Side-chain substitutions in a minibinder against a LysR family protein

The target was a LysR family transcriptional regulator substrate-binding protein from Comamonadaceae.

Target sequence: MHQFSFEPLCNEELVLLVGAKHPLASRKRMRMVELHRREMILPSSRYTTRRMIDEAFAAAGATPIVRAESDSITAMLGMVRQSHLATIVSRHAVQGDSGFKIIALESPTPMRTPGLVRLKGAPVDPAQATLASIIREVTTAADFQPLQRNR

Starting binder sequence: SDNYSIDTLRKKIMKLLENLPNQKKVKEALDKLSKKQLEEILDILKQGEEVSIKAKGPETEKEMEKILKSVGIIPSSPQNKIIFFIFPKKN

Backbone model:
């Protein structure tokens, strides 16, 4: 008997993020292998996103120089803006902020698929329904785009 | 069980949802909720965070059930809560 269901919400591309004065700021695309020995701030190893980043590096045979780790997206963005560190975040984390340069990643392209897990047959709790509604609204496809390949 | 102010509850929930797009819309939705609703949502999100920390890769349904039980979510209990967490894409 299957006791759990998984509802995928969206597909998210992870991108390289640098400050406007970073040496890489003019790049539009990079292969993961090109990040070998580059200085980065990354999410701490306890986060699922960090594990996905590490898998992409392993697949490319590359090892970054991790200068700092943070559990806060806001703190990581602040350090990237004010330094020569780069990070890897969801494209949506920086949508509309001109202080950063977004660089698409390839070979591989790191991706994640957030979703909801629920117990089958459990009564719908109003707070759970409210939270699910908020999450679905903010992740609706109008704010996501398919990964665009190089032309 | 902690007696947080409504503003503190909103800040804690916003931090747990910081990876979602449209952060302005998230804040607007939370501003409409009562303190009791925010307390219940925070509890749900903390359970989801614990599952995300314990999950280390692709999980079978049996392995996921084991993780959920370890954080106090029992499938046959009428008090069970739906958990929300993020899985990595496997492709």

All structures and outcomes described here were computed rather than measured, and real binding may differ.

Trial 1. The starting binder received two loop substitutions, P75L and I82D. P75 had touched target Q3, while I82 had rested on target R118 and Q128. In this variant, predicted recognition of the target roughly equalled that of the starting design. The binder sat differently, with L75 against target P114, G115, L116 and F144, and D82 in salt bridges with target R51 and R112. One set of contacts apparently replaced another, and neither substitution was kept.

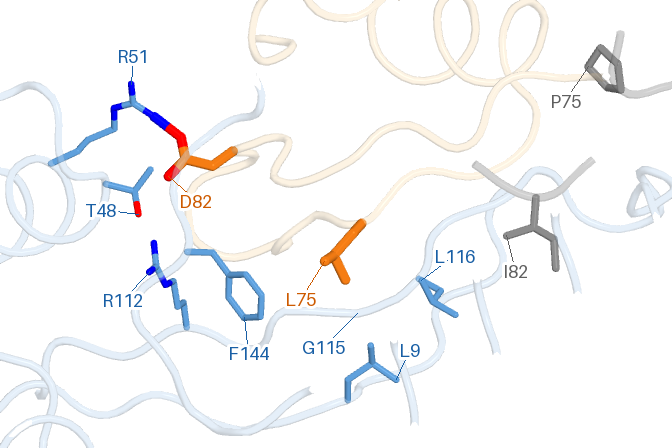
P75L and I82D near target R51, R112, L116 and F144, with the old binder laid onto the new pose, old side chains gray, new ones orange and target residues blue. Throughout, dashed lines are the polar contacts of just the one model drawn; the text counts only contacts that most of the models share.

Trial 2. E18D was paired with E61F. Binder loop residue E18 had hydrogen-bonded to the backbone of target I73, and E61, in helix 4, to target H2. The pair left predicted binding about where it was and was set aside. The shorter D18 preserved the bond to I73, while F61 only leaned on H2, suggesting that the hydrogen bond there mattered little.

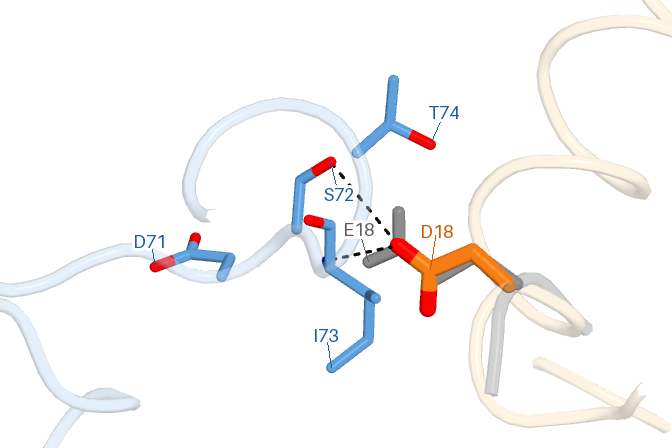
E18D beside target D71, S72, I73 and T74.

Trial 3. E65R and L68I altered two helix 4 residues that had lain against target F4. When they were introduced, modelled binding held roughly steady. Neither new side chain made a consistent contact, but the pose shifted and binder M64 reached F4, perhaps compensating. The starting design remained the best so far.

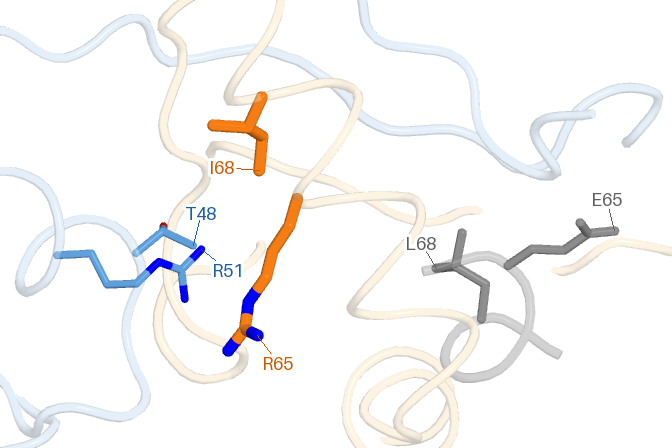
E65R and L68I with target T48 and R51, the old binder laid onto the new pose.

Trial 4. I41V shortened a helix 3 residue that had touched target L131, and I82L reshaped the loop residue beside target R118 and Q128. After these substitutions, the binder showed a loss in predicted affinity, and both were dropped. The variant could not be placed reliably on the target, so its contacts offered no explanation.

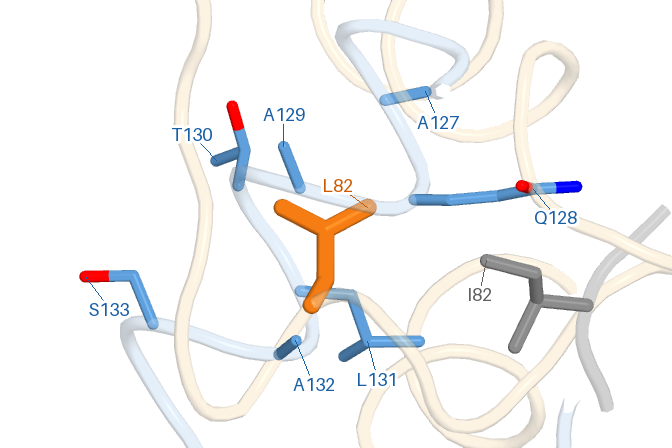
I82L near target A127, Q128 and L131, with the variant laid onto the earlier pose.

Trial 5. A55M was combined with E65D. The backbone of binder loop residue A55 had hydrogen-bonded to target R51, and binder E65 had contacted target F4. Given this pair, the binder was expected to bind about as well as before. In a shifted pose, M55 only grazed F4 and D65 had no stable partner. New contacts from binder K81 to target M52 and binder I83 to target R112 may have offset the losses. Neither substitution was retained.

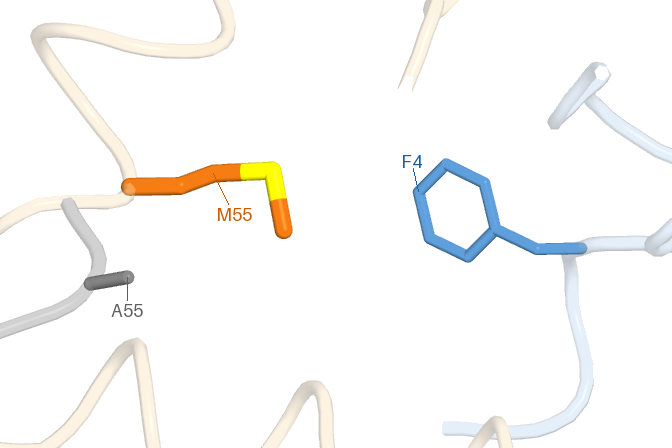
A55M near target F4, with the old binder laid onto the new pose.

Trial 6. E18L was tried with F87Y. E18 had bonded to the backbone of target I73, while F87, in the binder's strand, had nestled against target F6 and V117 and paired its backbone with target T113. Owing to these substitutions, the modelled complex weakened, and they were discarded. L18 still touched I73 but lacked the hydrogen bond. Y87 kept the backbone pairing but left F6 and V117, possibly because its hydroxyl suited that nonpolar surface poorly. Either loss could have been responsible.

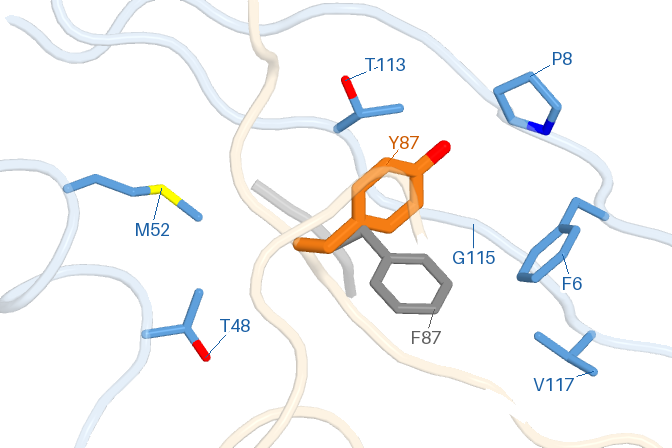
F87Y among target F6, T113, G115 and V117.

Trial 7. N19E and A29Q were made together. Binder loop residue N19 had bonded through its backbone to target R112, and A29, in helix 2, had touched target I134. In this variant, predicted recognition improved over the starting design. E19 kept the backbone bond and added a salt bridge with R112, a hydrogen bond to target T49 and contact with target Y47, which binder E18 now also reached. Q29 stayed on I134. Placing a carboxylate beside an arginine and a hydroxyl plausibly explained the gain, although N19E was not tested alone. Both substitutions were carried forward.

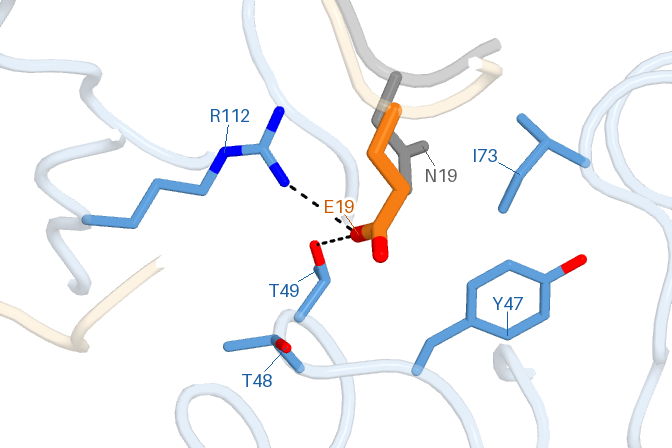
N19E among target Y47, T48, T49 and R112.

Trial 8. E18I and L20Y changed the residues flanking binder E19. E18 had hydrogen-bonded to target Y47 and the backbone of target I73, and L20 had lain on target I135 and V138. Placed in the best design so far, the pair shifted predicted binding sharply for the worse and was rejected. I18 made neither hydrogen bond, Y20 extended to target T139, and the pose moved, separating E19 from Y47. Lost polar bonds, crowding by the larger ring, or both were likely causes.

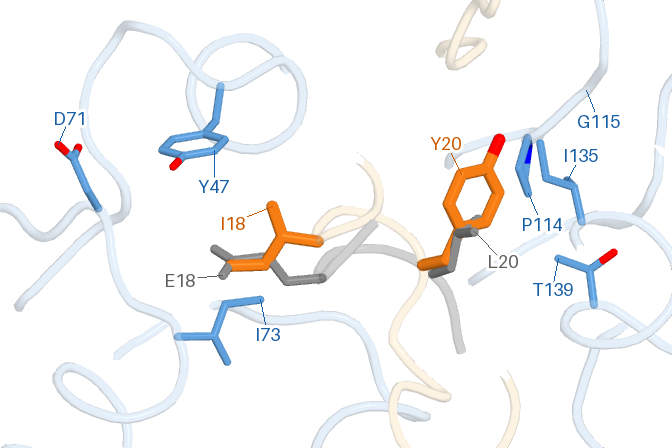
L20Y and E18I near target Y47, I73, I135 and T139.

Trial 9. E19N restored the original asparagine and was accompanied by I82D. E19 had engaged target Y47, T49 and R112, and I82 had contacted target Q128. When the two were introduced, computed binding declined. The pose shifted, N19 merely brushed target I73, and D82 took over the bonds to T49 and R112. An acid supplied from another loop seemed a poor replacement for E19, and neither change was kept.

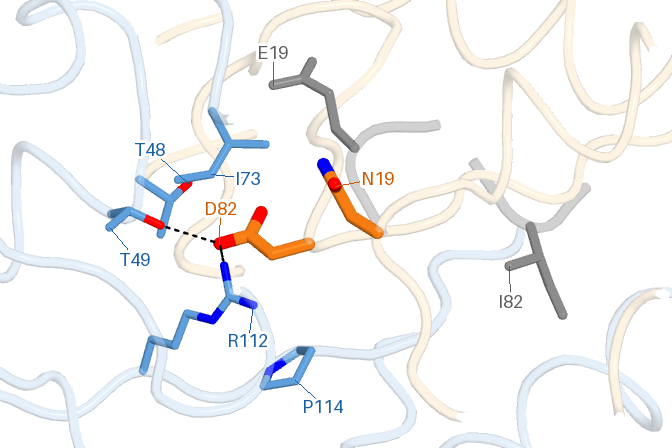
I82D and E19N near target T49, I73 and R112, with the old binder laid onto the new pose.

Trial 10. E61D alone shortened the helix 4 acid that had hydrogen-bonded to target H2. After this substitution, the binder showed a gain in predicted affinity over the best design so far. D61 only skimmed target M1, H2 and Q3, so the contacts did not explain the gain. E61D was carried forward.

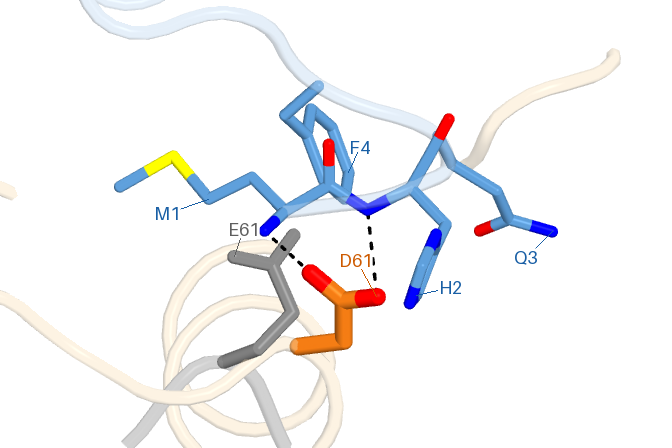
E61D beside target M1, H2, Q3 and F4.

Trial 11. I83L, just before the binder's strand, was combined with P88V, within it. I83 had paired its backbone with target V117, and P88 had touched target M52. Given both, the binder was expected to bind better, and both were kept. In a shifted pose, L83 settled among target L116, R118, Q128 and L131, while V88 met target F6 and formed a backbone hydrogen bond with target T113. Valine favors strands and has the amide hydrogen that proline lacks, so improved strand pairing may have contributed alongside the leucine's fit.

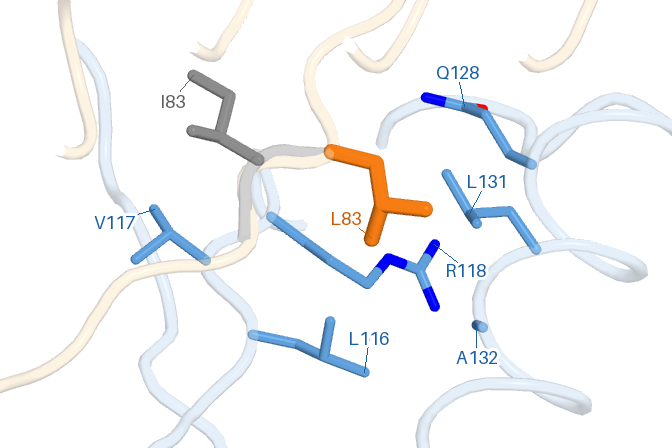
I83L among target L116, R118, Q128 and L131.

Trial 12. L33F enlarged a binder loop residue that had touched target T130, and L83I replaced the leucine lying among target L116, R118, Q128 and L131. With these substitutions, the predicted complex weakened greatly, and both were dropped. F33 added contact with target I134, but I83 reached neither L116 nor L131, and binder I41 left T130 and L131. Isoleucine, which branches nearer the backbone, probably filled the site less well, though the bulk of F33 may also have displaced helix 3.

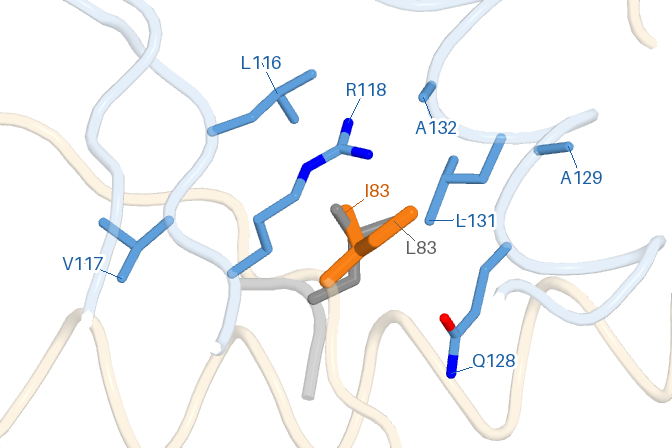
L83I among target L116, R118, Q128 and L131.

Trial 13. K90H changed a loop residue near the binder's C terminus that had touched target N11. In this variant, predicted recognition was about equal to that of the best design so far. H90 added a hydrogen bond to N11 and contact with target M111, but these were perhaps too peripheral to matter. The lysine stayed.

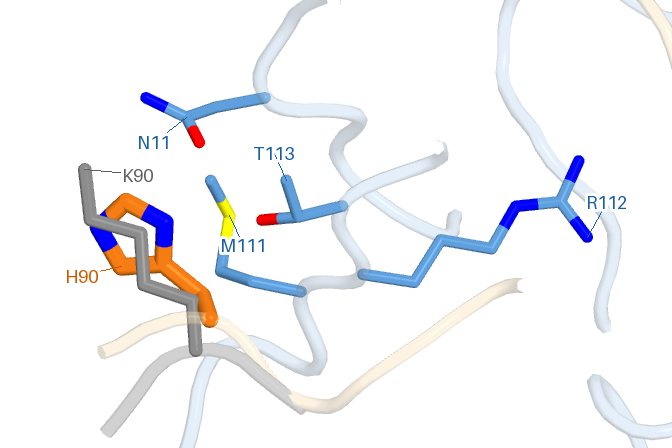
K90H beside target N11 and M111.

Trial 14. E19K was paired with E65F. E19 had formed a salt bridge with target R112 and hydrogen bonds with target T48 and T49, while E65 had contacted target H2 and F4. Placed in the best design so far, the pair shifted modelled binding unfavorably and was discarded. K19 touched only target I73, and F65 lay on target Q3 and F4. Reversing the charge beside R112 was the likelier cause, although an effect of F65 could not be excluded.

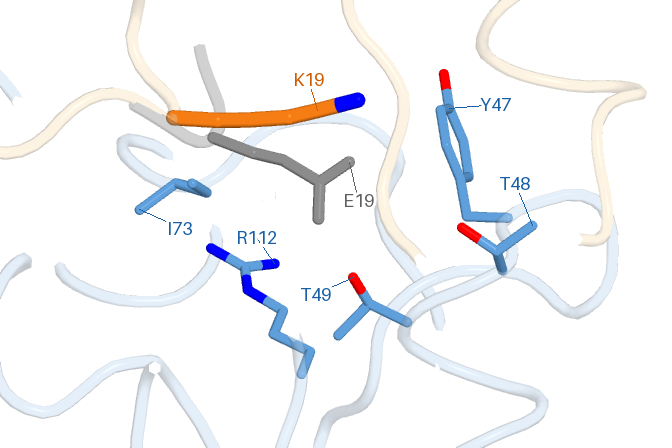
E19K near target T48, T49, I73 and R112.

Trial 15. I41V and F85L made two nonpolar side chains smaller. I41, in helix 3, had touched target T130 and L131, and F85, in the strand, had touched target P114, L116 and I135. When both were introduced, predicted binding improved, and they were kept. V41 retained L131, L85 retained I135, and binder L17 newly reached I135. Binder K15 also no longer sat close to the like-charged target R46. The smaller residues may have let the binder settle more comfortably. I41V had also been part of the unfavorable pair in trial 4, so the accompanying substitution or the surrounding design apparently mattered.

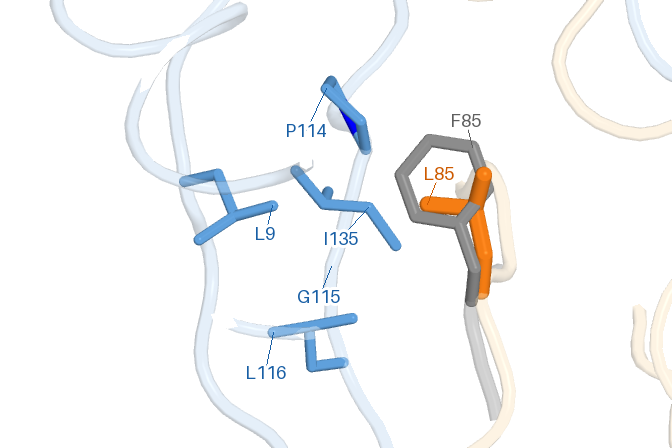
F85L among target P114, L116 and I135.

The best design overall carried N19E, A29Q, I41V, E61D, I83L, F85L and P88V. It was predicted to bind far better than the starting design, with a confidently modelled interface.

Final binder sequence: SDNYSIDTLRKKIMKLLEELPNQKKVKEQLDKLSKKQLEEVLDILKQGEEVSIKAKGPETDKEMEKILKSVGIIPSSPQNKILFLIFVKKN

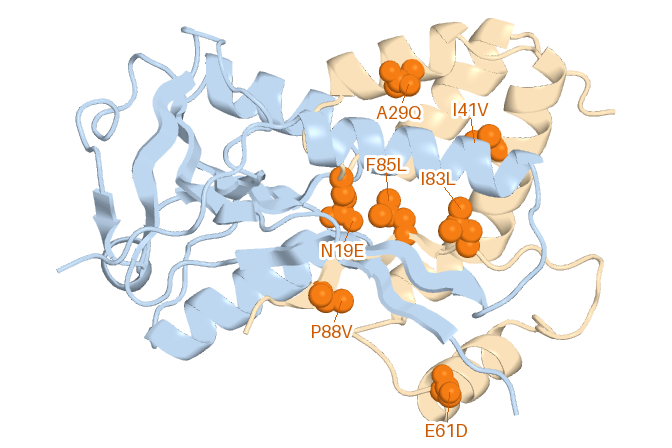
The whole final complex, with the target pale blue, the binder pale orange and the side chains that differ from the start as orange spheres.

The predictions favored a binder with acidic side chains at positions 18 and 19, the first bonding to target Y47 and I73 and the second to target T48, T49 and R112. They also favored a nonpolar strand, with binder F84, I86 and V88 pairing their backbones with target V117, G115 and T113, respectively, and leucines at binder positions 83 and 85 reaching target L131 and I135. Aliphatic side chains at binder positions 20, 26, 41, 44 and 45 covered the target helix from A127 to V138, and aspartate was preferred to glutamate at binder position 61, near the target's N terminus.

The predictions disfavored variants with a nonpolar residue at binder position 18, asparagine or lysine at 19, aromatic rings at 20 or 33, isoleucine at 83, or tyrosine at 87. Each of these was tested alongside another substitution, so the individual cautions remained inferences.